# Side-chain recognition between a minibinder and a GntR-type domain

The target is an HTH gntR-type domain-containing protein from Bacillota.

Target sequence: MLIFLSPQNPIPFYQQIVEQIRNKICSGEMEPHEALPSIRQLAKELTTSVITTKRAYEELEREGLIYTRAGKGSFVSPVDKAARRKAALNALEVRLRGILEEAIASGIEPDEVKDVFLYVLEELRRQ

Starting minibinder: SKKKEKKLIEEFYDLLEIFLEEYKKVESKEDKKKLQKELKEKFKEFAKKMGGSPEAKEYVKFMEEFFEEFPDDFDMEDLVDFIKEYLEKLKAQ

Nothing here rests on binding measurements, as every structure and every effect is a prediction.

## The connecting loop and its neighboring helices

The first variant combines the binder swaps S1G and F74L and is predicted to weaken binding. Position 1 makes no steady contact in either form. F74, in the loop between helices 3 and 4, lies against the target's V50, I51 and K54, whereas the smaller leucine only grazes I51. The binder's F66 also loses touch with the target's R55, and F67 with I51. Thinner packing may explain the result, though the swaps are not separated.

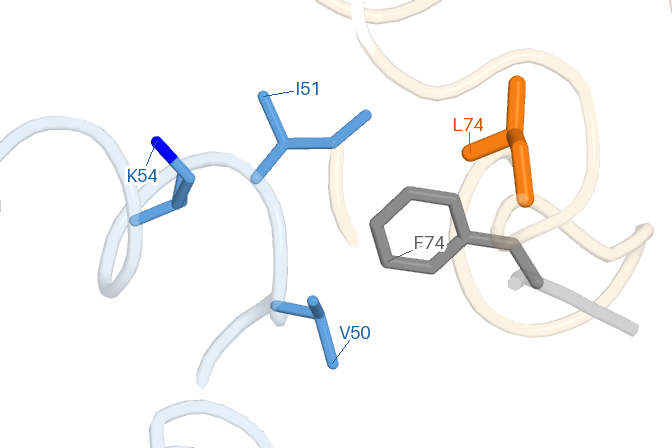
F74L beside the target's V50, I51 and K54, with the old side chain in gray, the new one in orange and target residues in blue. Here and below, any dashes link polar atoms that lie close in one sampled model; the text counts only contacts that most of the models share.

E68K with L79Q is strongly disfavored by the calculation, which finds no reliable placement for the binder. Neither E68 in helix 3 nor L79 in helix 4 has a steady target contact to lose. The cause may be indirect, since a polar glutamine in place of leucine could loosen the binder's own packing.

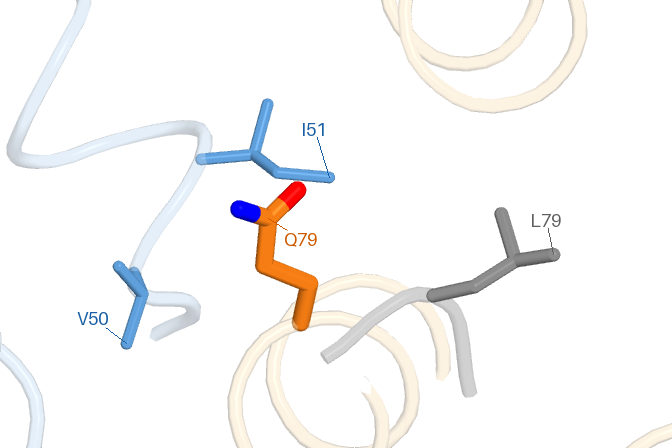
L79Q near the target's V50 and I51, overlaid on the earlier design's pose.

## Helix 4 and its partners

Pairing F82H with K89Q, both in helix 4, is predicted to be harmful. In the current lead, still the starting design, F82 rests on the target's S49 and I51. K89 lies along the target's P7 and F13 and hydrogen-bonds to the backbone of N9 and I11. The variant's pose is uncertain, although histidine, smaller and more polar than phenylalanine, is plausibly a poorer partner for I51.

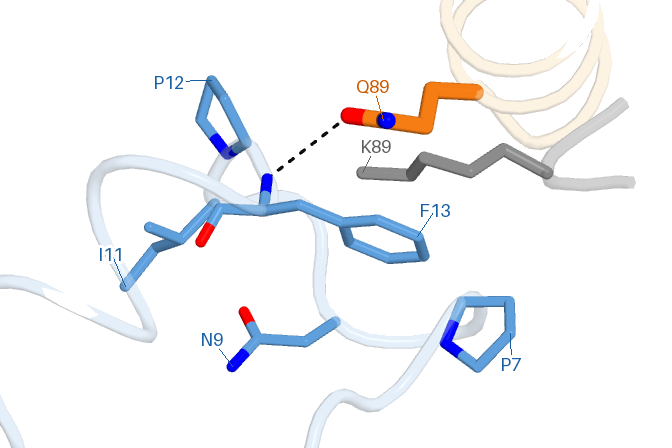
K89Q with the target's P7, N9, I11, P12 and F13.

F66W and F82L together are predicted to weaken binding greatly, and no dependable complex emerges. F66, in helix 3, originally spreads over the target's I51, K54, R55 and E58, while F82 also covers I51. Enlarging one side chain and shrinking the other may spoil their joint fit around that isoleucine.

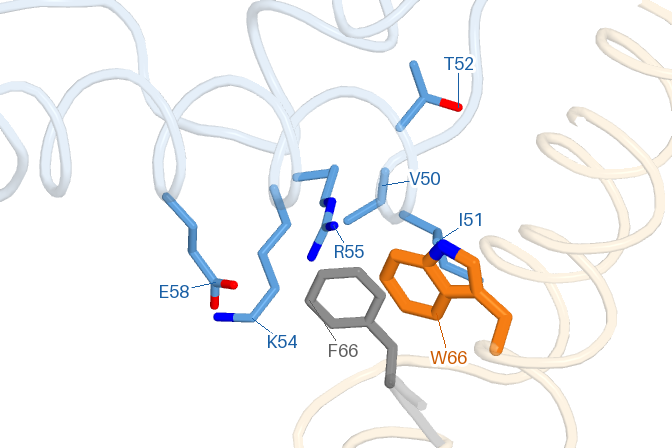
F66W overlaid on the earlier design's pose, among the target's V50, I51, T52, K54, R55 and E58.

A variant carrying L79Q, F82H and K89Q is predicted to be very harmful, and its binding mode is again unresolved. It fares worse than F82H and K89Q did as a pair, which points to L79Q as an added burden. Since L79 has no steady hold on the target, its likely role is to support the residues that do.

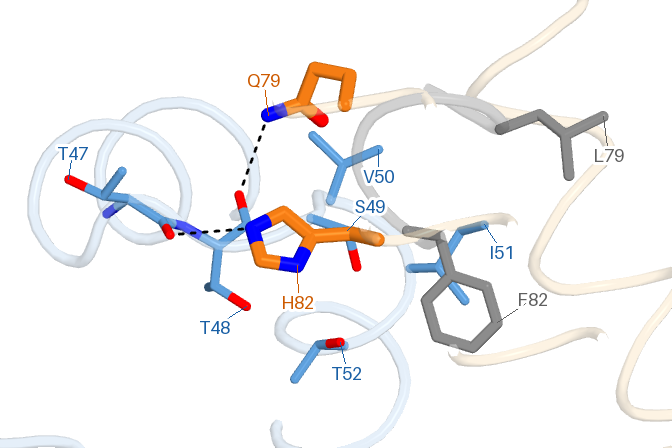
F82H and L79Q beside the target's stretch from T47 to T52.

## The rim and the loop

The calculation disfavors Y59H combined with A92G and cannot place the variant with confidence. Y59 in helix 3 only brushes the target's F13, and A92 near the end of helix 4 sits against the target's P7. Both swaps remove nonpolar surface, and glycine also tends to destabilize helices, so either could be responsible.

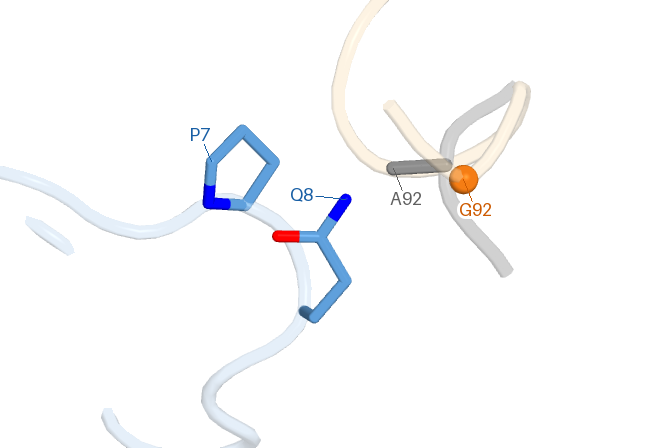
A92G near the target's P7 and Q8, overlaid on the earlier design's pose.

D73E, F82H and K89Q are jointly predicted to weaken binding. The loop residue D73 hydrogen-bonds to the target's R40 through its backbone, a contact that a longer acidic side chain need not alter. The pose remains uncertain, and D73E shows no sign of offsetting the other two swaps.

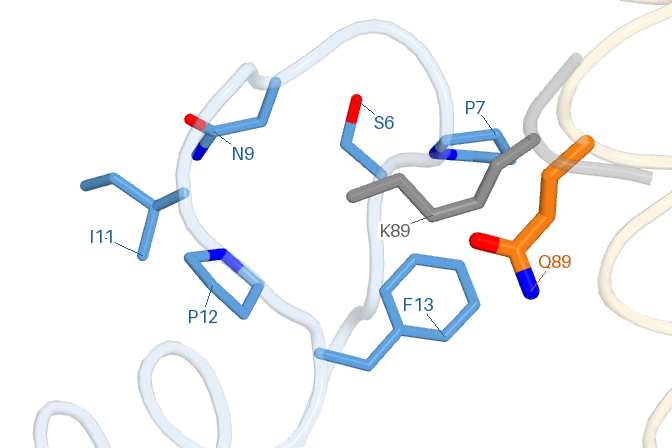
K89Q overlaid on the earlier design's pose, with the target's S6, P7, N9, I11, P12 and F13.

The combination of E41P, F74L and K89Q is predicted to strengthen binding, and it becomes the current lead. Position 41, in helix 2, has no steady target contact before or after. L74 touches the target's I51 and K54 but not V50, and Q89 still lies on P7 and F13, though without lysine's backbone hydrogen bonds. The binder's D73 gains a salt bridge to K54, D78 reaches V50 and E85 settles against T48, while F66 loses its packing on I51, K54 and R55.

F74L and K89Q have both appeared in disfavored variants, so their effects may depend on their company. The proline could act through the binder's shape, but its contribution is not isolated.

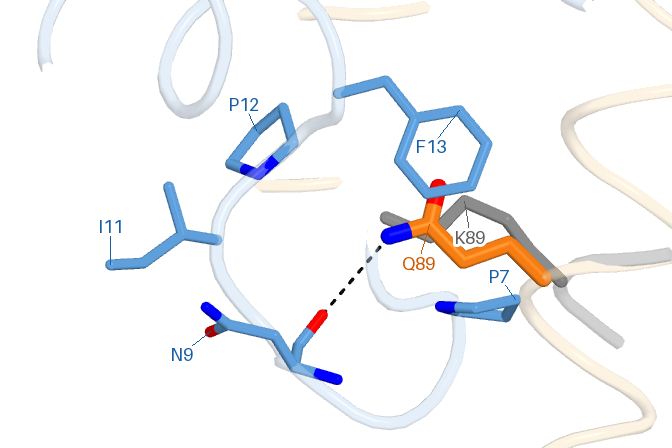
K89Q facing the target's P7, N9, I11, P12 and F13.

Introducing L74H, D78S and F82Q into this lead is predicted to weaken binding severely, leaving no trustworthy pose. L74 and F82 both cover the target's I51, while D78 in helix 4 forms a salt bridge with R40 and touches V50. The swaps remove that charge and put polar groups against a nonpolar patch, which probably costs both electrostatic attraction and hydrophobic burial.

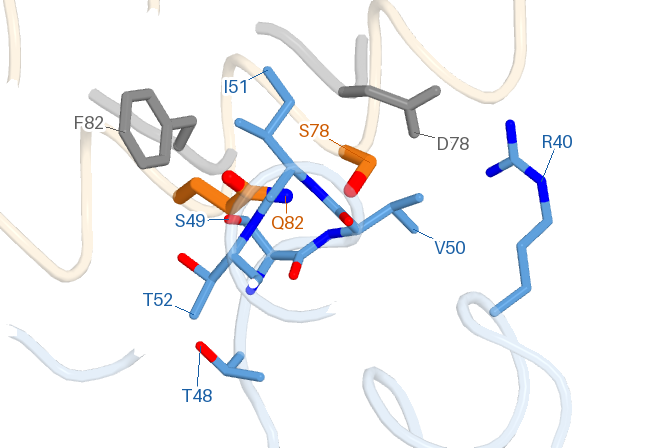
F82Q and D78S overlaid on the earlier design's pose, near the target's R40 and T48 to T52.

## Helix 3 against the target's P12, Y14 and R55

The binder swaps E58F and Q89M are disfavored by the calculation. In helix 3, the binder's E58 gives up a hydrogen bond to the target's Y14, and the new phenylalanine leans on Y14 and R55. The binder's F62 loses Y14 and picks up I51, as though displaced. M89 keeps the target's F13 but lets go of P7, and E85 exchanges packing on T48 for a hydrogen bond to S49. Added hydrophobic surface seems not to pay when it unsettles existing contacts.

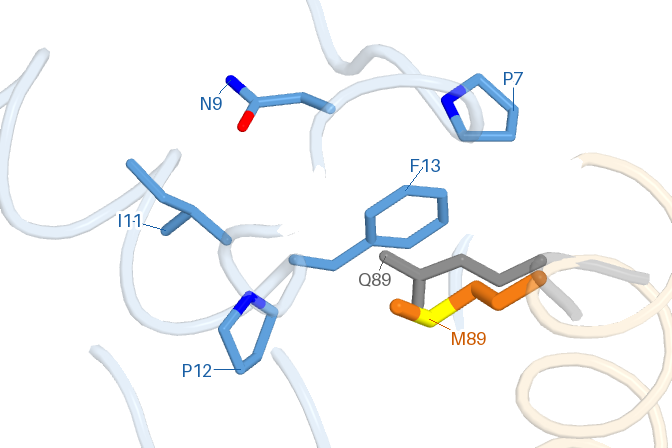
Q89M with the target's P7, N9, I11, P12 and F13.

Next come P41E, F62M and F82H, a set predicted to be very harmful. The restored E41 makes no steady contact. M62 touches the target's P12 instead of Y14 and R55, while H82 stays on S49 and I51 and hydrogen-bonds to S49 and T52. Other contacts appear, including one from the binder's Y59 to the backbone of the target's P10, but the binder's E58 loses Y14 and D73 loses both R40 and K54. The pattern suggests a shifted binder, whose new hydrogen bonds do not make up for what is lost.

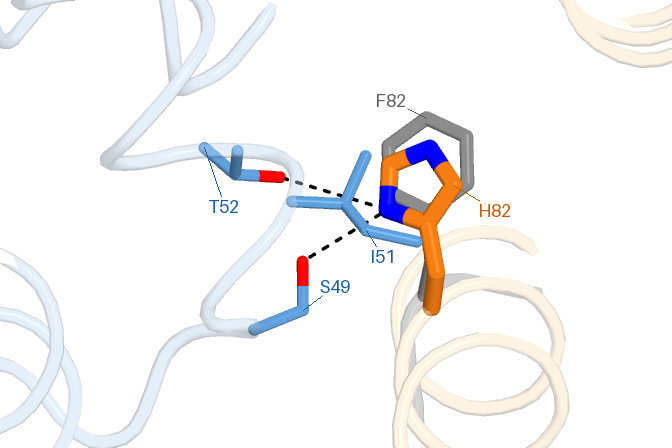
F82H beside the target's S49, I51 and T52.

E55Y with F62M, both in helix 3, is predicted to be helpful and gives the new current lead. The binder's E55 only skims the target's P10, whereas tyrosine lies against I11 and P12, offering them a broad ring. The flexible M62 now keeps the target's Y14 and R55 and also reaches I51, and E85 gains a hydrogen bond to S49. Either swap may supply the benefit, but F62M is evidently acceptable with P41 and F82 in place.

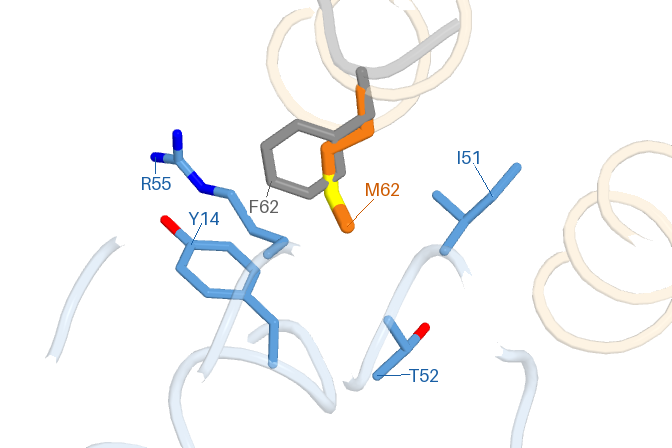
F62M among the target's Y14, I51, T52 and R55.

The calculation favors Y55L together with L87I, and this variant takes over as the current lead. L55 keeps the target's P12 but not I11, and position 87 in helix 4 has no steady contact in either form. The binder's E65 gains a salt bridge to the target's R55, and A92 reaches Q8. Meanwhile the binder's E58 loses its packing on Y14 and its salt bridge to R55, and L74 leaves I51. This mixed exchange does not clearly explain the gain, but it suggests that position 55 needs no aromatic ring.

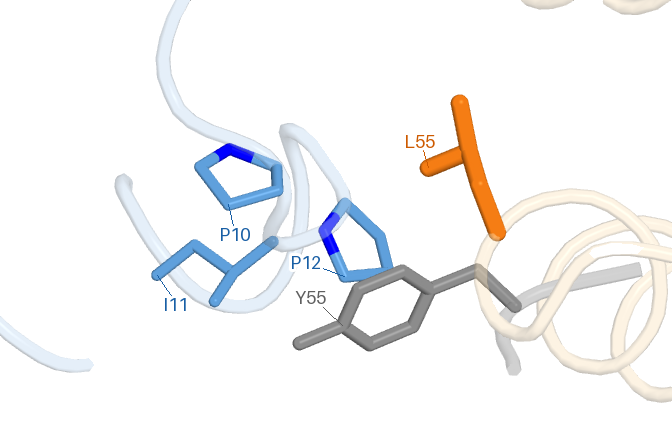
Y55L next to the target's P10, I11 and P12.

## Around the target's S49 and I51

E10D paired with L79Q is predicted to weaken binding sharply, and the complex cannot be modelled with confidence. E10 in helix 1 has no steady target contact, and L79 only grazes the target's I51. Every variant containing L79Q has fared very poorly, which supports a structural role for this leucine, although aspartate's low helix propensity could add to the cost here.

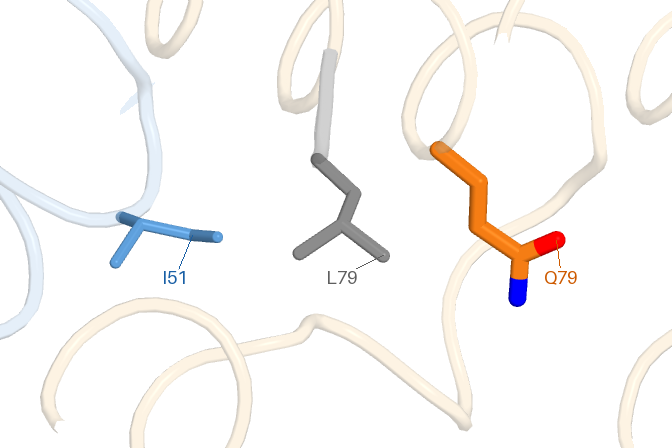
L79Q near the target's I51, overlaid on the earlier design's pose.

Making the swaps E85F and Q89L in helix 4 is strongly disfavored, with no credible pose. In the current lead, E85 rests on the target's F13 and hydrogen-bonds to T48, S49 and T52, as well as to the S49 backbone. Q89 lies on P7 and F13 and, in this lead, bonds to the backbone of N9 and I11. Neither phenylalanine nor leucine can make such side-chain bonds, so these target groups would probably be covered without a polar partner.

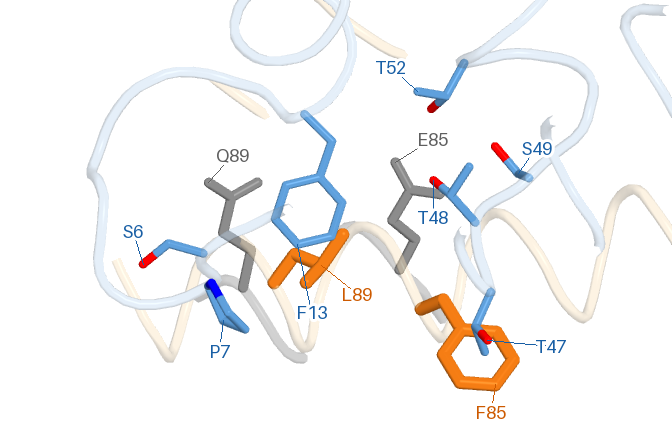
Q89L and E85F overlaid on the earlier design's pose, with the target's S6, P7, F13, T47, T48, S49 and T52.

F66W with L74M is predicted to be harmless but no better, so the current lead stays. W66 touches the target's I51 as phenylalanine did, and M74 extends from V50 to I51 and K54. The binder's M62 gains I51 and D81 gains S49, but E65 loses its salt bridge to R55, perhaps offsetting the extra packing. Tryptophan is tolerated here, hinting that F82L, or the different background, accounts for its earlier poor showing.

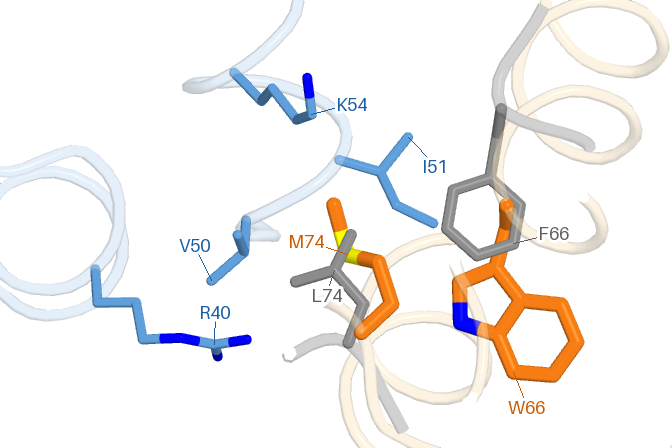
L74M and F66W near the target's R40, V50, I51 and K54.

For F66K combined with F82Y, the prediction is a large weakening of binding. K66 abandons the target's I51 for a salt bridge with the target's E58, while Y82 keeps S49 and I51. The binder's L74 moves from V50 to I51, Y59 loses P12, and E65 loses R55. An exposed ion pair may be poor compensation for nonpolar cover, though tyrosine's added hydroxyl could also be costly.

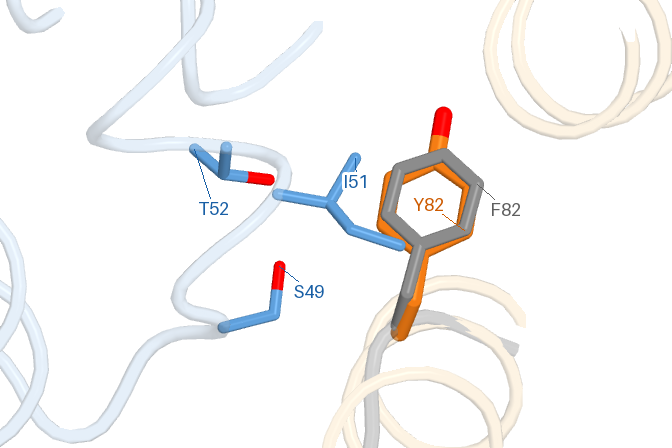
F82Y beside the target's S49, I51 and T52.

## The assembled interface

The best design overall is the lead established by Y55L and L87I. It differs from the start by E41P, E55L, F62M, F74L, L87I and K89Q, has a confidently modelled interface, and is predicted to bind much more strongly.

Final minibinder: SKKKEKKLIEEFYDLLEIFLEEYKKVESKEDKKKLQKELKPKFKEFAKKMGGSPLAKEYVKMMEEFFEEFPDDLDMEDLVDFIKEYIEQLKAQ

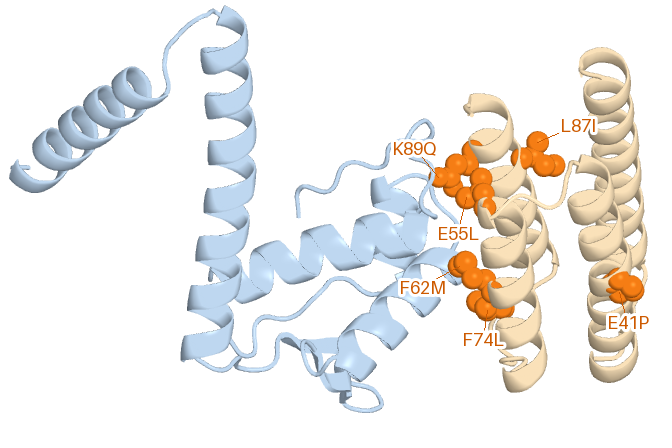
The whole final complex, with the target in pale blue, the binder in pale orange and side chains that differ from the start as orange spheres.

The predictions favor nonpolar cover over the target's V50 and I51, supplied by binder positions 66, 74 and 82. Phenylalanine is the safest choice at 82, since every variant replacing it is disfavored, although always alongside other swaps. Position 66 accepts phenylalanine or tryptophan, and 74 leucine or methionine. Along helix 3, the favored design sets leucine at 55 against the target's P12 and methionine at 62 against the target's Y14 and R55.

Around this patch, the calculation favors polar partners. The binder's E85 meets the target's T48, S49 and T52, and Q89 meets the backbone of N9 and I11 while lying on P7 and F13. The binder's acidic D78, E69 and E65 pair with the target's R40, K54 and R55, respectively, and A92 rests on P7 and Q8.

The predictions argue against polar side chains facing the target's I51, against replacing the hydrogen-bonding residues at 85 and 89 with hydrophobic ones, and against glutamine at 79, where leucine seems to matter despite scarcely meeting the target.